# Substitutions in a minibinder against a Natrinema output domain

The binder covered a mixed surface on a halobacterial output domain-containing protein from Natrinema: an exposed strand edge, neighbouring helices with hydrophobic patches, and a scattering of acidic side chains.

Target sequence: MNTDADQITIDATSSPSESIVMEIAKRDNTSPFEMQPLYEVIDPEALDTLFKRGMKGDVMFEYAGYEVTVTGSTSNEILLSGADGE

Starting 93-residue minibinder: QRRSSYGWVRVNVDLDDPSLTDEQRKAAAALNAGIISHDPDRIVRRLLRILAKANPLKESEELARAAYELLREKGLDAVIEYLRRTFGVRPEQ

In silico complex, binder last:
Amino acid sequence: MNTDADQITIDATSSPSESIVMEIAKRDNTSPFEMQPLYEVIDPEALDTLFKRGMKGDVMFEYAGYEVTVTGSTSNEILLSGADGE
Amino acid sequence: QRRSSYGWVRVNVDLDDPSLTDEQRKAAAALNAGIISHDPDRIVRRLLRILAKANPLKESEELARAAYELLREKGLDAVIEYLRRTFGVRPEQ
């Protein structure tokens, strides 16, 4: 049963920074190259470094009209919320 | 220390967790302080990786070389415009 459609599990070969951009581009039906650059909001290298090993913790920020939460655990997860305009 | 232009980054990490590396601790501190590195070479690398995911049939070594040469000659905005104009296909299908 899927009760949280906004949550995405990041596989071991993907980075949080790339996954956030690609998923938002899909949801907004737009190109990643037409979106606000992620580095204007958060350091993508620092974000990816922090979550490399399933770190226990989370990082929350606003980006491209979403509240983005990256949660580290045995697998990293991204939660996107706040896209009220759909 | 500087703030991000679009809001605050909230970092919830136990810095005393012995499984964290020093590199991870530095990254957490940088994120919490709103510090953002704007290294153009790394930005271009990430754009090319995103292009490869969005349009796998178009990746090539020649494209990467052209993008880095354009970055050196005309700067990041030129690379972004080049990629958008050439490969700006939306992920709709």
């Amino acid at each position: 049963m899927n009760t949280d459609a906004d949550q995405i599990t990041i596989d071991a070969t993907s980075s949080p920074s790339e996954s956030i951009v690609m998923e938002i581009a899909k949801r907004d039906n737009t190109s990643p190259f037409e979106m606000q650059p992620l580095y204007e909001v958060i350091d993508p290298e620092a974000l990816d470094t922090l979550f490399k090993r399933g770190m226990k913790g989370d990082v929350m920020f606003e980006y491209a009209g979403y509240e983005v939460t990256v949660t580290g655990s045995t697998s990293n997860e991204i939660l996107l919320s706040g896209a009220d305009g759909e | 220390q500087r703030r991000s232009s679009y809001g605050w980054v909230r970092v919830n990490v136990d810095l005393d967790d012995p499984s964290l590396t020093d590199e991870q601790r530095k990254a957490a501190a940088a994120l919490n302080a709103g510090i953002i590195s704007h290294d153009p070479d790394r930005i271009v690398r990430r754009l090319l990786r995103i292009l490869a995911k969005a349009n796998p049939l178009k990746e090539s070594e020649e494209l990467a070389r052209a993008a880095y040469e354009l970055l050196r000659e005309k700067g990041l905005d030129a690379v972004i415009e080049y990629l958008r104009r050439t490969f700006g296909v939306r992920p709709e299908q």

All structures and binding effects here were computed, not measured. The binder's first strand paired with target D58 and M60, its first helix lay over target A46, T49 and L50, and its second helix reached target E18, V21 and F33. Each design was built on the baseline, meaning the best design so far.

## R10→F, I36→K and L51→M

Following R10→F, I36→K and L51→M, predicted binding was far weaker. Binder F10 kept its backbone hydrogen bond and leaned against target M60, but position 36 left the patch around target Y39 and I42, position 51 left target F33, and the pose shifted.

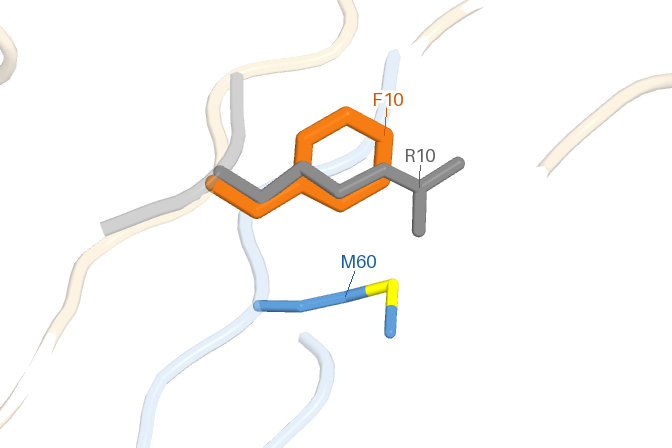
R10→F beside target M60, with the old side chain gray, the new one orange and the target blue. Only one of the repeated predictions is pictured each time, with dashes for its possible hydrogen bonds; the discussion ignores those that don't recur across predictions.

## K53→R and N55→Y

Grafting K53→R and N55→Y onto the baseline improved its predicted grip. Binder R53 formed a salt bridge with target E18, where lysine had only packed, plausibly helped by its broader charged group. Binder Y55 only grazed target S31 and F33, but binder F87 engaged both. This became the baseline.

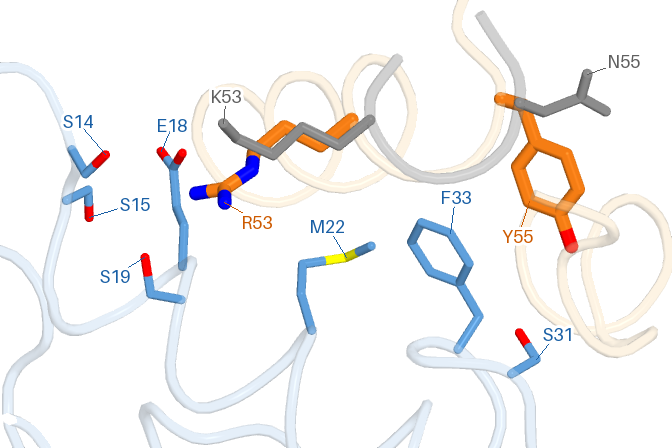
K53→R and N55→Y with target E18, M22, S31 and F33.

## E23→D and I50→F

With E23→D and I50→F applied, computed binding fell sharply. Binder position 23 remained peripheral. Binder F50 gained target E18 and M22, but both it and binder L47 lost target F33, suggesting that the rigid ring fitted poorly.

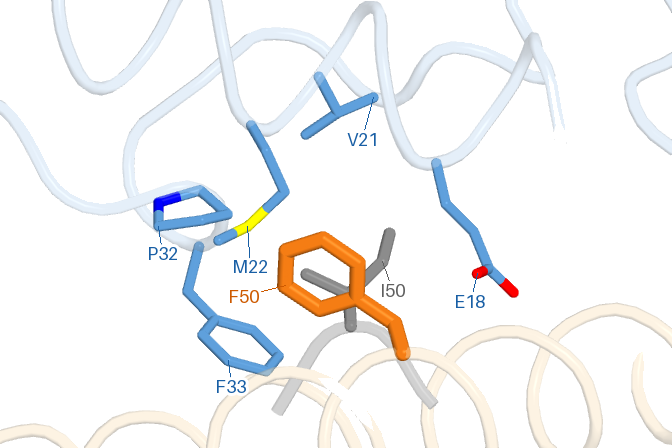
I50→F among target E18, V21, M22, P32 and F33.

## R2→P, A30→M and I50→L

The variant with R2→P, A30→M and I50→L was predicted to roughly preserve affinity, and was not kept. Binder L50 reached target E18 and M22 while, unlike phenylalanine, retaining F33. Binder M30 brushed target D43, and binder P2 made no lasting contact.

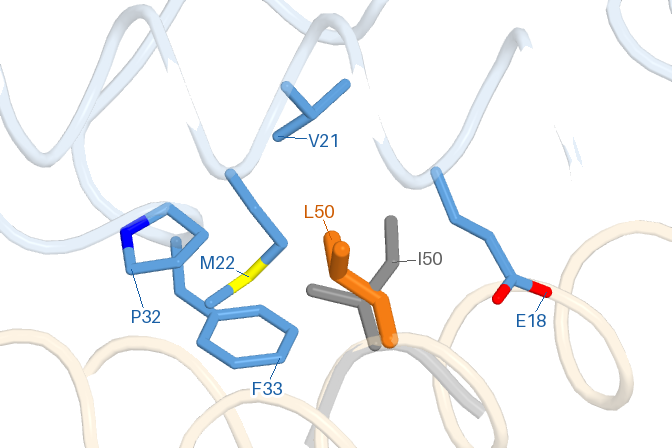
I50→L with target E18, V21, M22, P32 and F33.

## R2→E, A28→P and L47→A

The modelled effect of R2→E, A28→P and L47→A was strongly detrimental. Binder E2 stayed off the interface, while P28 and A47 still met target L50 and F33, respectively. Proline may have distorted the first helix, since binder A27 lost target T49 and binder L31 lost target L50.

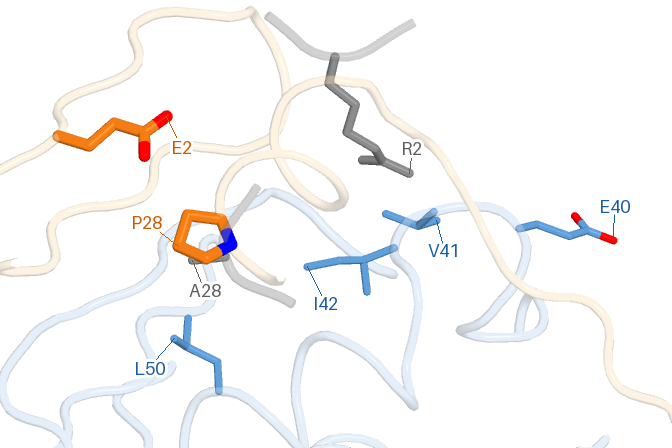
A28→P and R2→E with target E40, V41, I42 and L50.

## N12→I and A27→S

The binder with N12→I and A27→S roughly matched the baseline in predicted binding, without replacing it. Binder I12 lost the side-chain contacts with target D58 but kept the backbone pairing. Binder S27, still small, retained alanine's contacts.

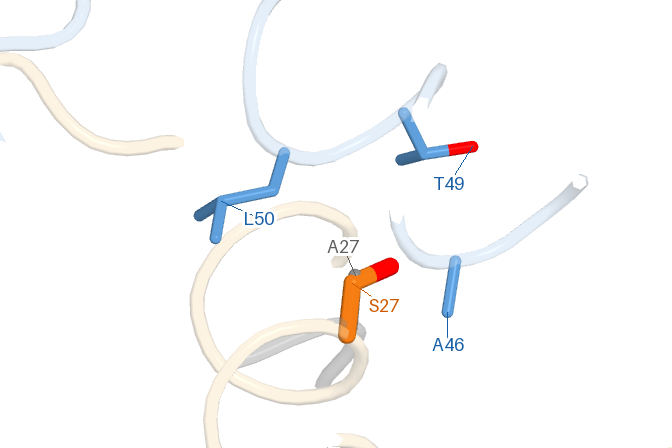
A27→S against target A46, T49 and L50.

## S4→K, R49→H and A54→L

Following S4→K, R49→H and A54→L, predicted binding was weaker. Binder H49 traded a salt bridge with target E18 for a hydrogen bond, as expected of a largely neutral side chain. Binder L54 reached target P32, perhaps crowding binder I50, which lost target V21 and F33. Binder K4 stayed unengaged.

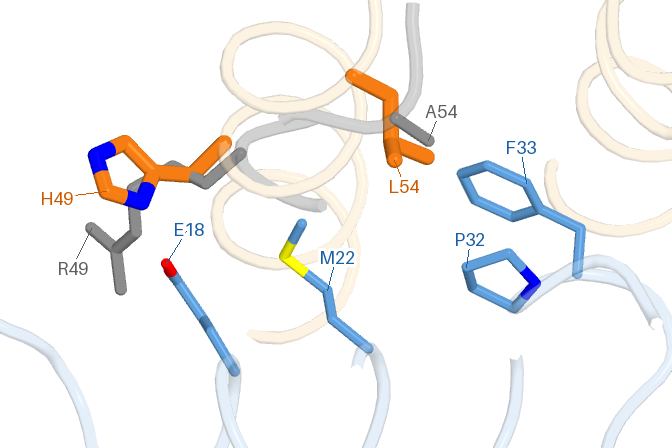
A54→L and R49→H with target E18, M22, P32 and F33.

## H38→R, L51→A and E61→P

Adding H38→R, L51→A and E61→P tightened the modelled grip, giving a new baseline. Binder R38 and A51 kept their predecessors' partners, target Y39 and F33, and binder P61 had none. Binder Y55 now hydrogen-bonded to target S31 and settled against P32 and F33, possibly using room freed by the alanine.

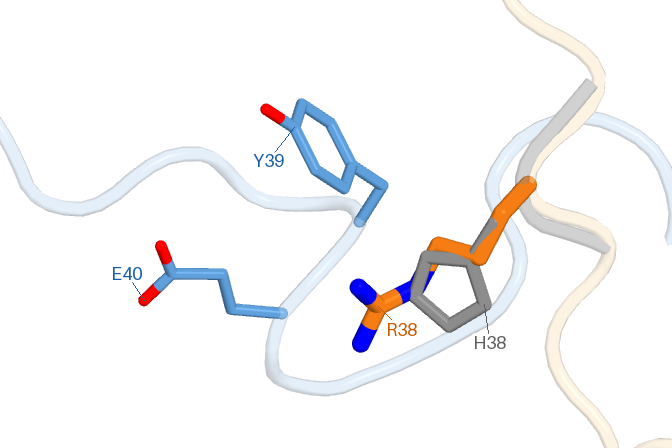
H38→R beside target Y39 and E40.

## L31→I, R46→L and R84→E

When L31→I, R46→L and R84→E were applied, predicted binding went down. Binder I31 no longer reached target L50. Binder L46 could not replace arginine's hydrogen bond to target S17 or salt bridge to D48, and reversing the charge at binder position 84 removed its bridge to target E34.

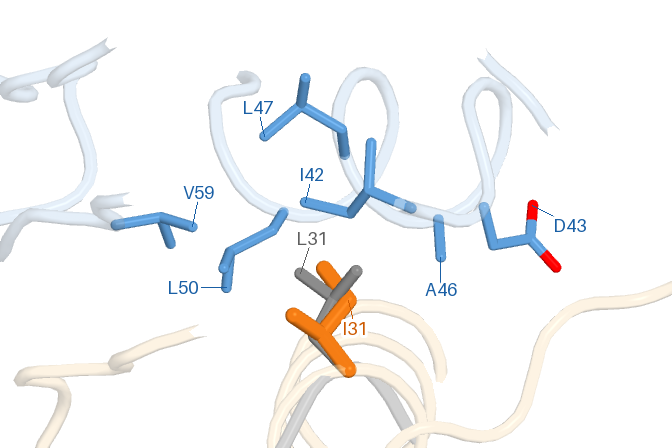
L31→I among target I42, A46, L47, L50 and V59.

## L31→K and R53→Q

The variant with L31→K and R53→Q was predicted to lower affinity greatly. It could not be placed reliably, so its contacts were unknown. Lysine would presumably bury a charge against target I42, A46 and L50, while glutamine could not form a salt bridge with target E18.

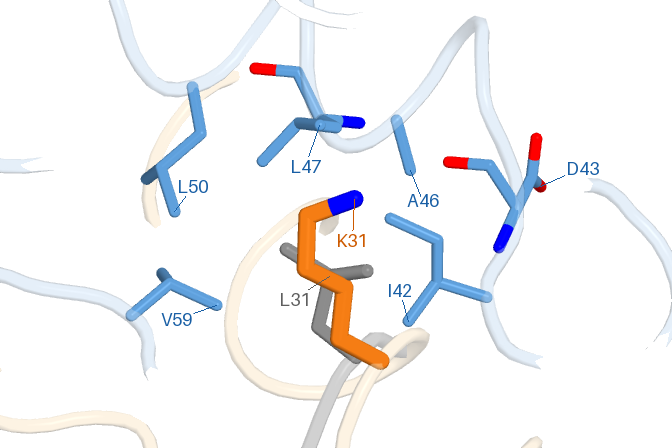
L31→K with target I42, A46, L47, L50 and V59.

## A27→F and R49→A

The computed effect of A27→F and R49→A was severely unfavorable. Binder positions 27, 13 and 31 all lost target L50, as though the ring propped the surfaces apart. Binder A49 also gave up the salt bridge to target E18.

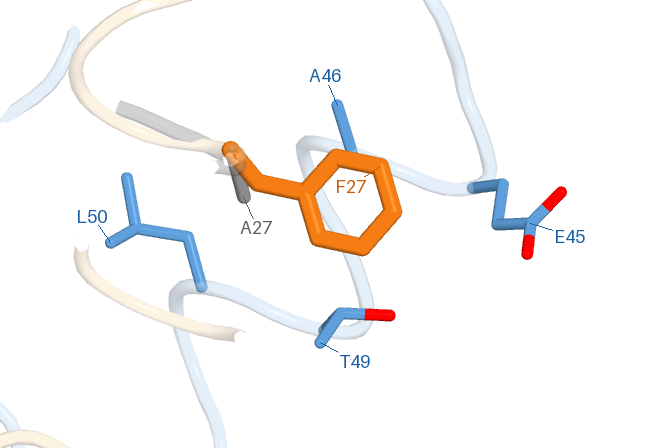
A27→F against target E45, A46, T49 and L50.

## S37→D, I50→L and V89→G

The binder with S37→D, I50→L and V89→G was predicted to outbind the baseline, and replaced it. Binder D37 kept the backbone hydrogen bond to target D43, and binder G89 skimmed target T30 and S31. Binder L50 and P91 both gained target M22, the proline perhaps helped by a more flexible loop. I50→L had earlier appeared in a neutral design, so it could not claim the credit alone.

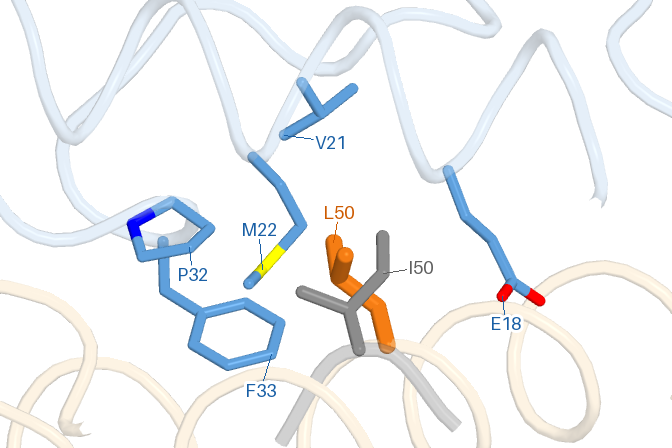
I50→L amid target E18, V21, M22, P32 and F33.

## R84→E, G89→I and P91→D

Following R84→E, G89→I and P91→D, modelled binding weakened. Binder E84 put a negative charge beside target E34, where there had been a salt bridge. Binder I89 remained marginal, while D91 abandoned proline's seat on target M22, A25, K26 and P32.

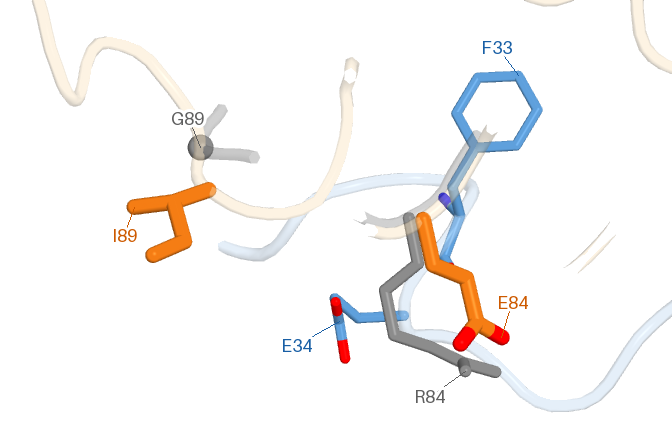
R84→E and G89→I with target F33 and E34.

## R38→Y, L47→P and L50→R

Grafting R38→Y, L47→P and L50→R onto the baseline greatly loosened its predicted grip. The pose shifted, and although binder Y38 met target Y39, P44 and E45, binder positions 47 and 50 disengaged. Proline probably disturbed the helix, and arginine seemed ill suited to a largely hydrophobic site.

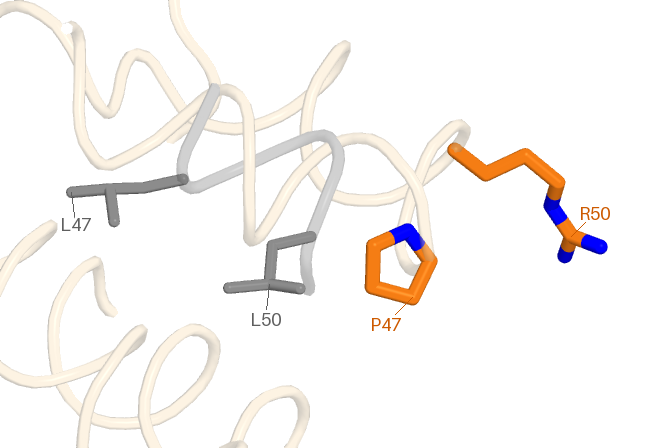
L50→R and L47→P, with the old binder laid onto the new pose.

## A28→G, I43→P and R46→Q

With A28→G, I43→P and R46→Q applied, predicted binding dropped steeply. Binder Q46 kept target P44 but lost the polar links to S17, E45 and D48. Binder G28 scarcely reached target L50, while binder P43 still met target Y39. Glycine and proline may also have destabilized their helices.

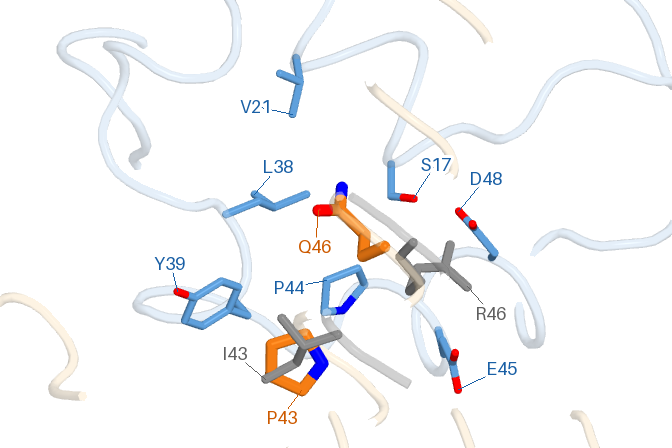
R46→Q and I43→P with target S17, Y39, P44, E45 and D48.

## A27→W and D37→H

The variant with A27→W and D37→H was computed to lower affinity. Binder H37 added a hydrogen bond to target D43, but binder positions 27, 13 and 31 lost target L50. The resemblance to phenylalanine suggested that position 27 had no room for a ring.

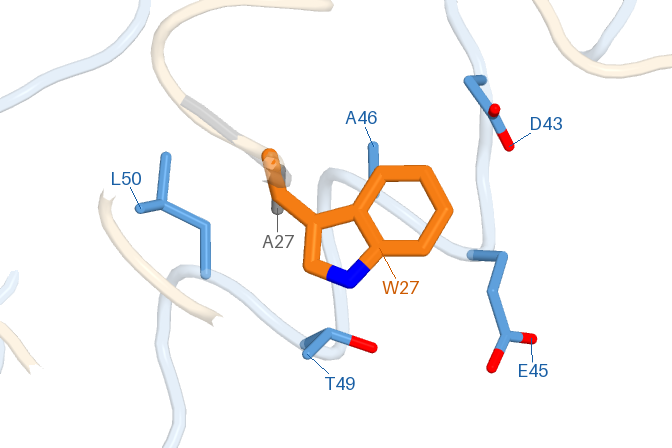
A27→W against target D43, E45, A46, T49 and L50.

## A28→G, I36→K and L83→F

The predicted effect of A28→G, I36→K and L83→F was strongly detrimental. Binder K36 moved from target Y39, I42 and D43 to E40 and V41, perhaps drawn by the acid. Binder G28 again nearly lost target L50, although binder F83 stayed against target F33.

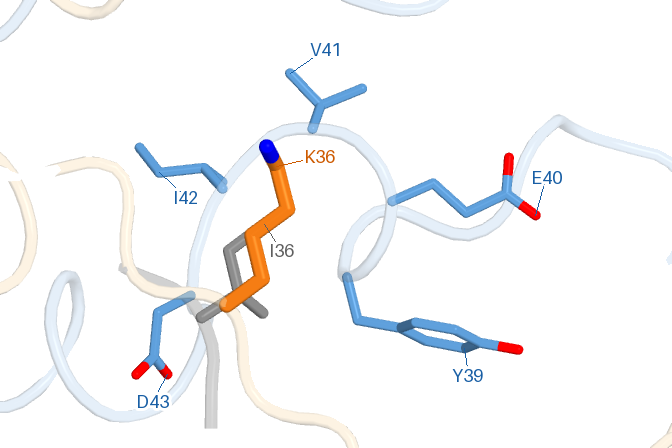
I36→K with target Y39, E40, V41, I42 and D43.

## E23→S, L83→M and Q93→E

The binder with E23→S, L83→M and Q93→E was predicted to perform about as well as the baseline, which stood. Flexible methionine at binder position 83 retained target F33. Binder S23 and E93 only brushed target T49 and K26, respectively.

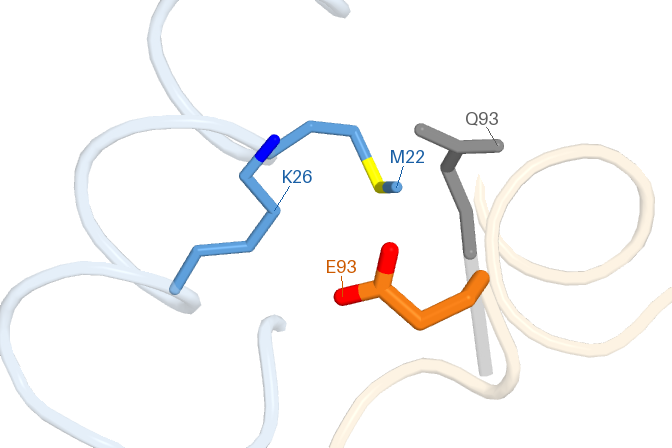
Q93→E near target M22 and K26.

## L83→F and G89→I

Following L83→F and G89→I, computed binding was far weaker. The pose shifted, binder F83 and L47 lost target F33, and binder I89 only grazed it. Each substitution had already appeared in a weaker design, so neither could be singled out.

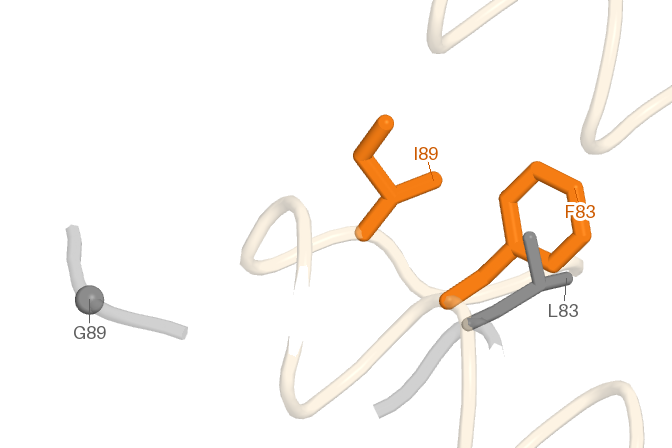
G89→I and L83→F, with the old binder laid onto the new pose.

## What this target wanted from a binder

The best design carried S37→D, H38→R, I50→L, L51→A, K53→R, N55→Y, E61→P and V89→G. It was predicted to bind far better than the start, with a confidently modelled interface.

Final sequence: QRRSSYGWVRVNVDLDDPSLTDEQRKAAAALNAGIIDRDPDRIVRRLLRLAARAYPLKESPELARAAYELLREKGLDAVIEYLRRTFGGRPEQ

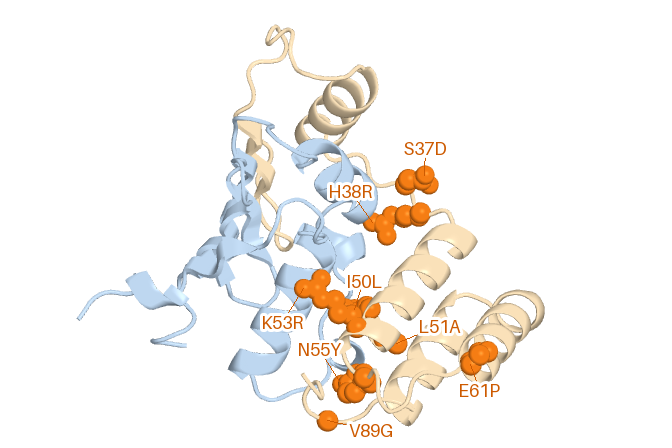
The final complex, with the target pale blue, the binder pale orange and the substituted side chains as orange spheres.

Because substitutions came in groups, the preferences at single positions remained inferences. Beside the backbone pairing of binder positions 10 and 12, the predictions favored a close fit over target A46 and L50, using a small residue at binder position 27, alanine at 28 and leucine at 31. They favored binder I36 against target Y39 and I42. The patch around target M22, P32 and F33 suited aliphatic side chains at binder positions 47, 50 and 83, with tyrosine at 55 and proline at 91. Binder arginines at 46, 49, 53 and 84 complemented the target acids E45, D48, E18 and E34.

The predictions disfavored designs that gave up those arginines, put aromatic rings at binder positions 27, 50 or 83, placed charges at 31, 36, 50 or 91, or introduced proline or glycine within the first two helices.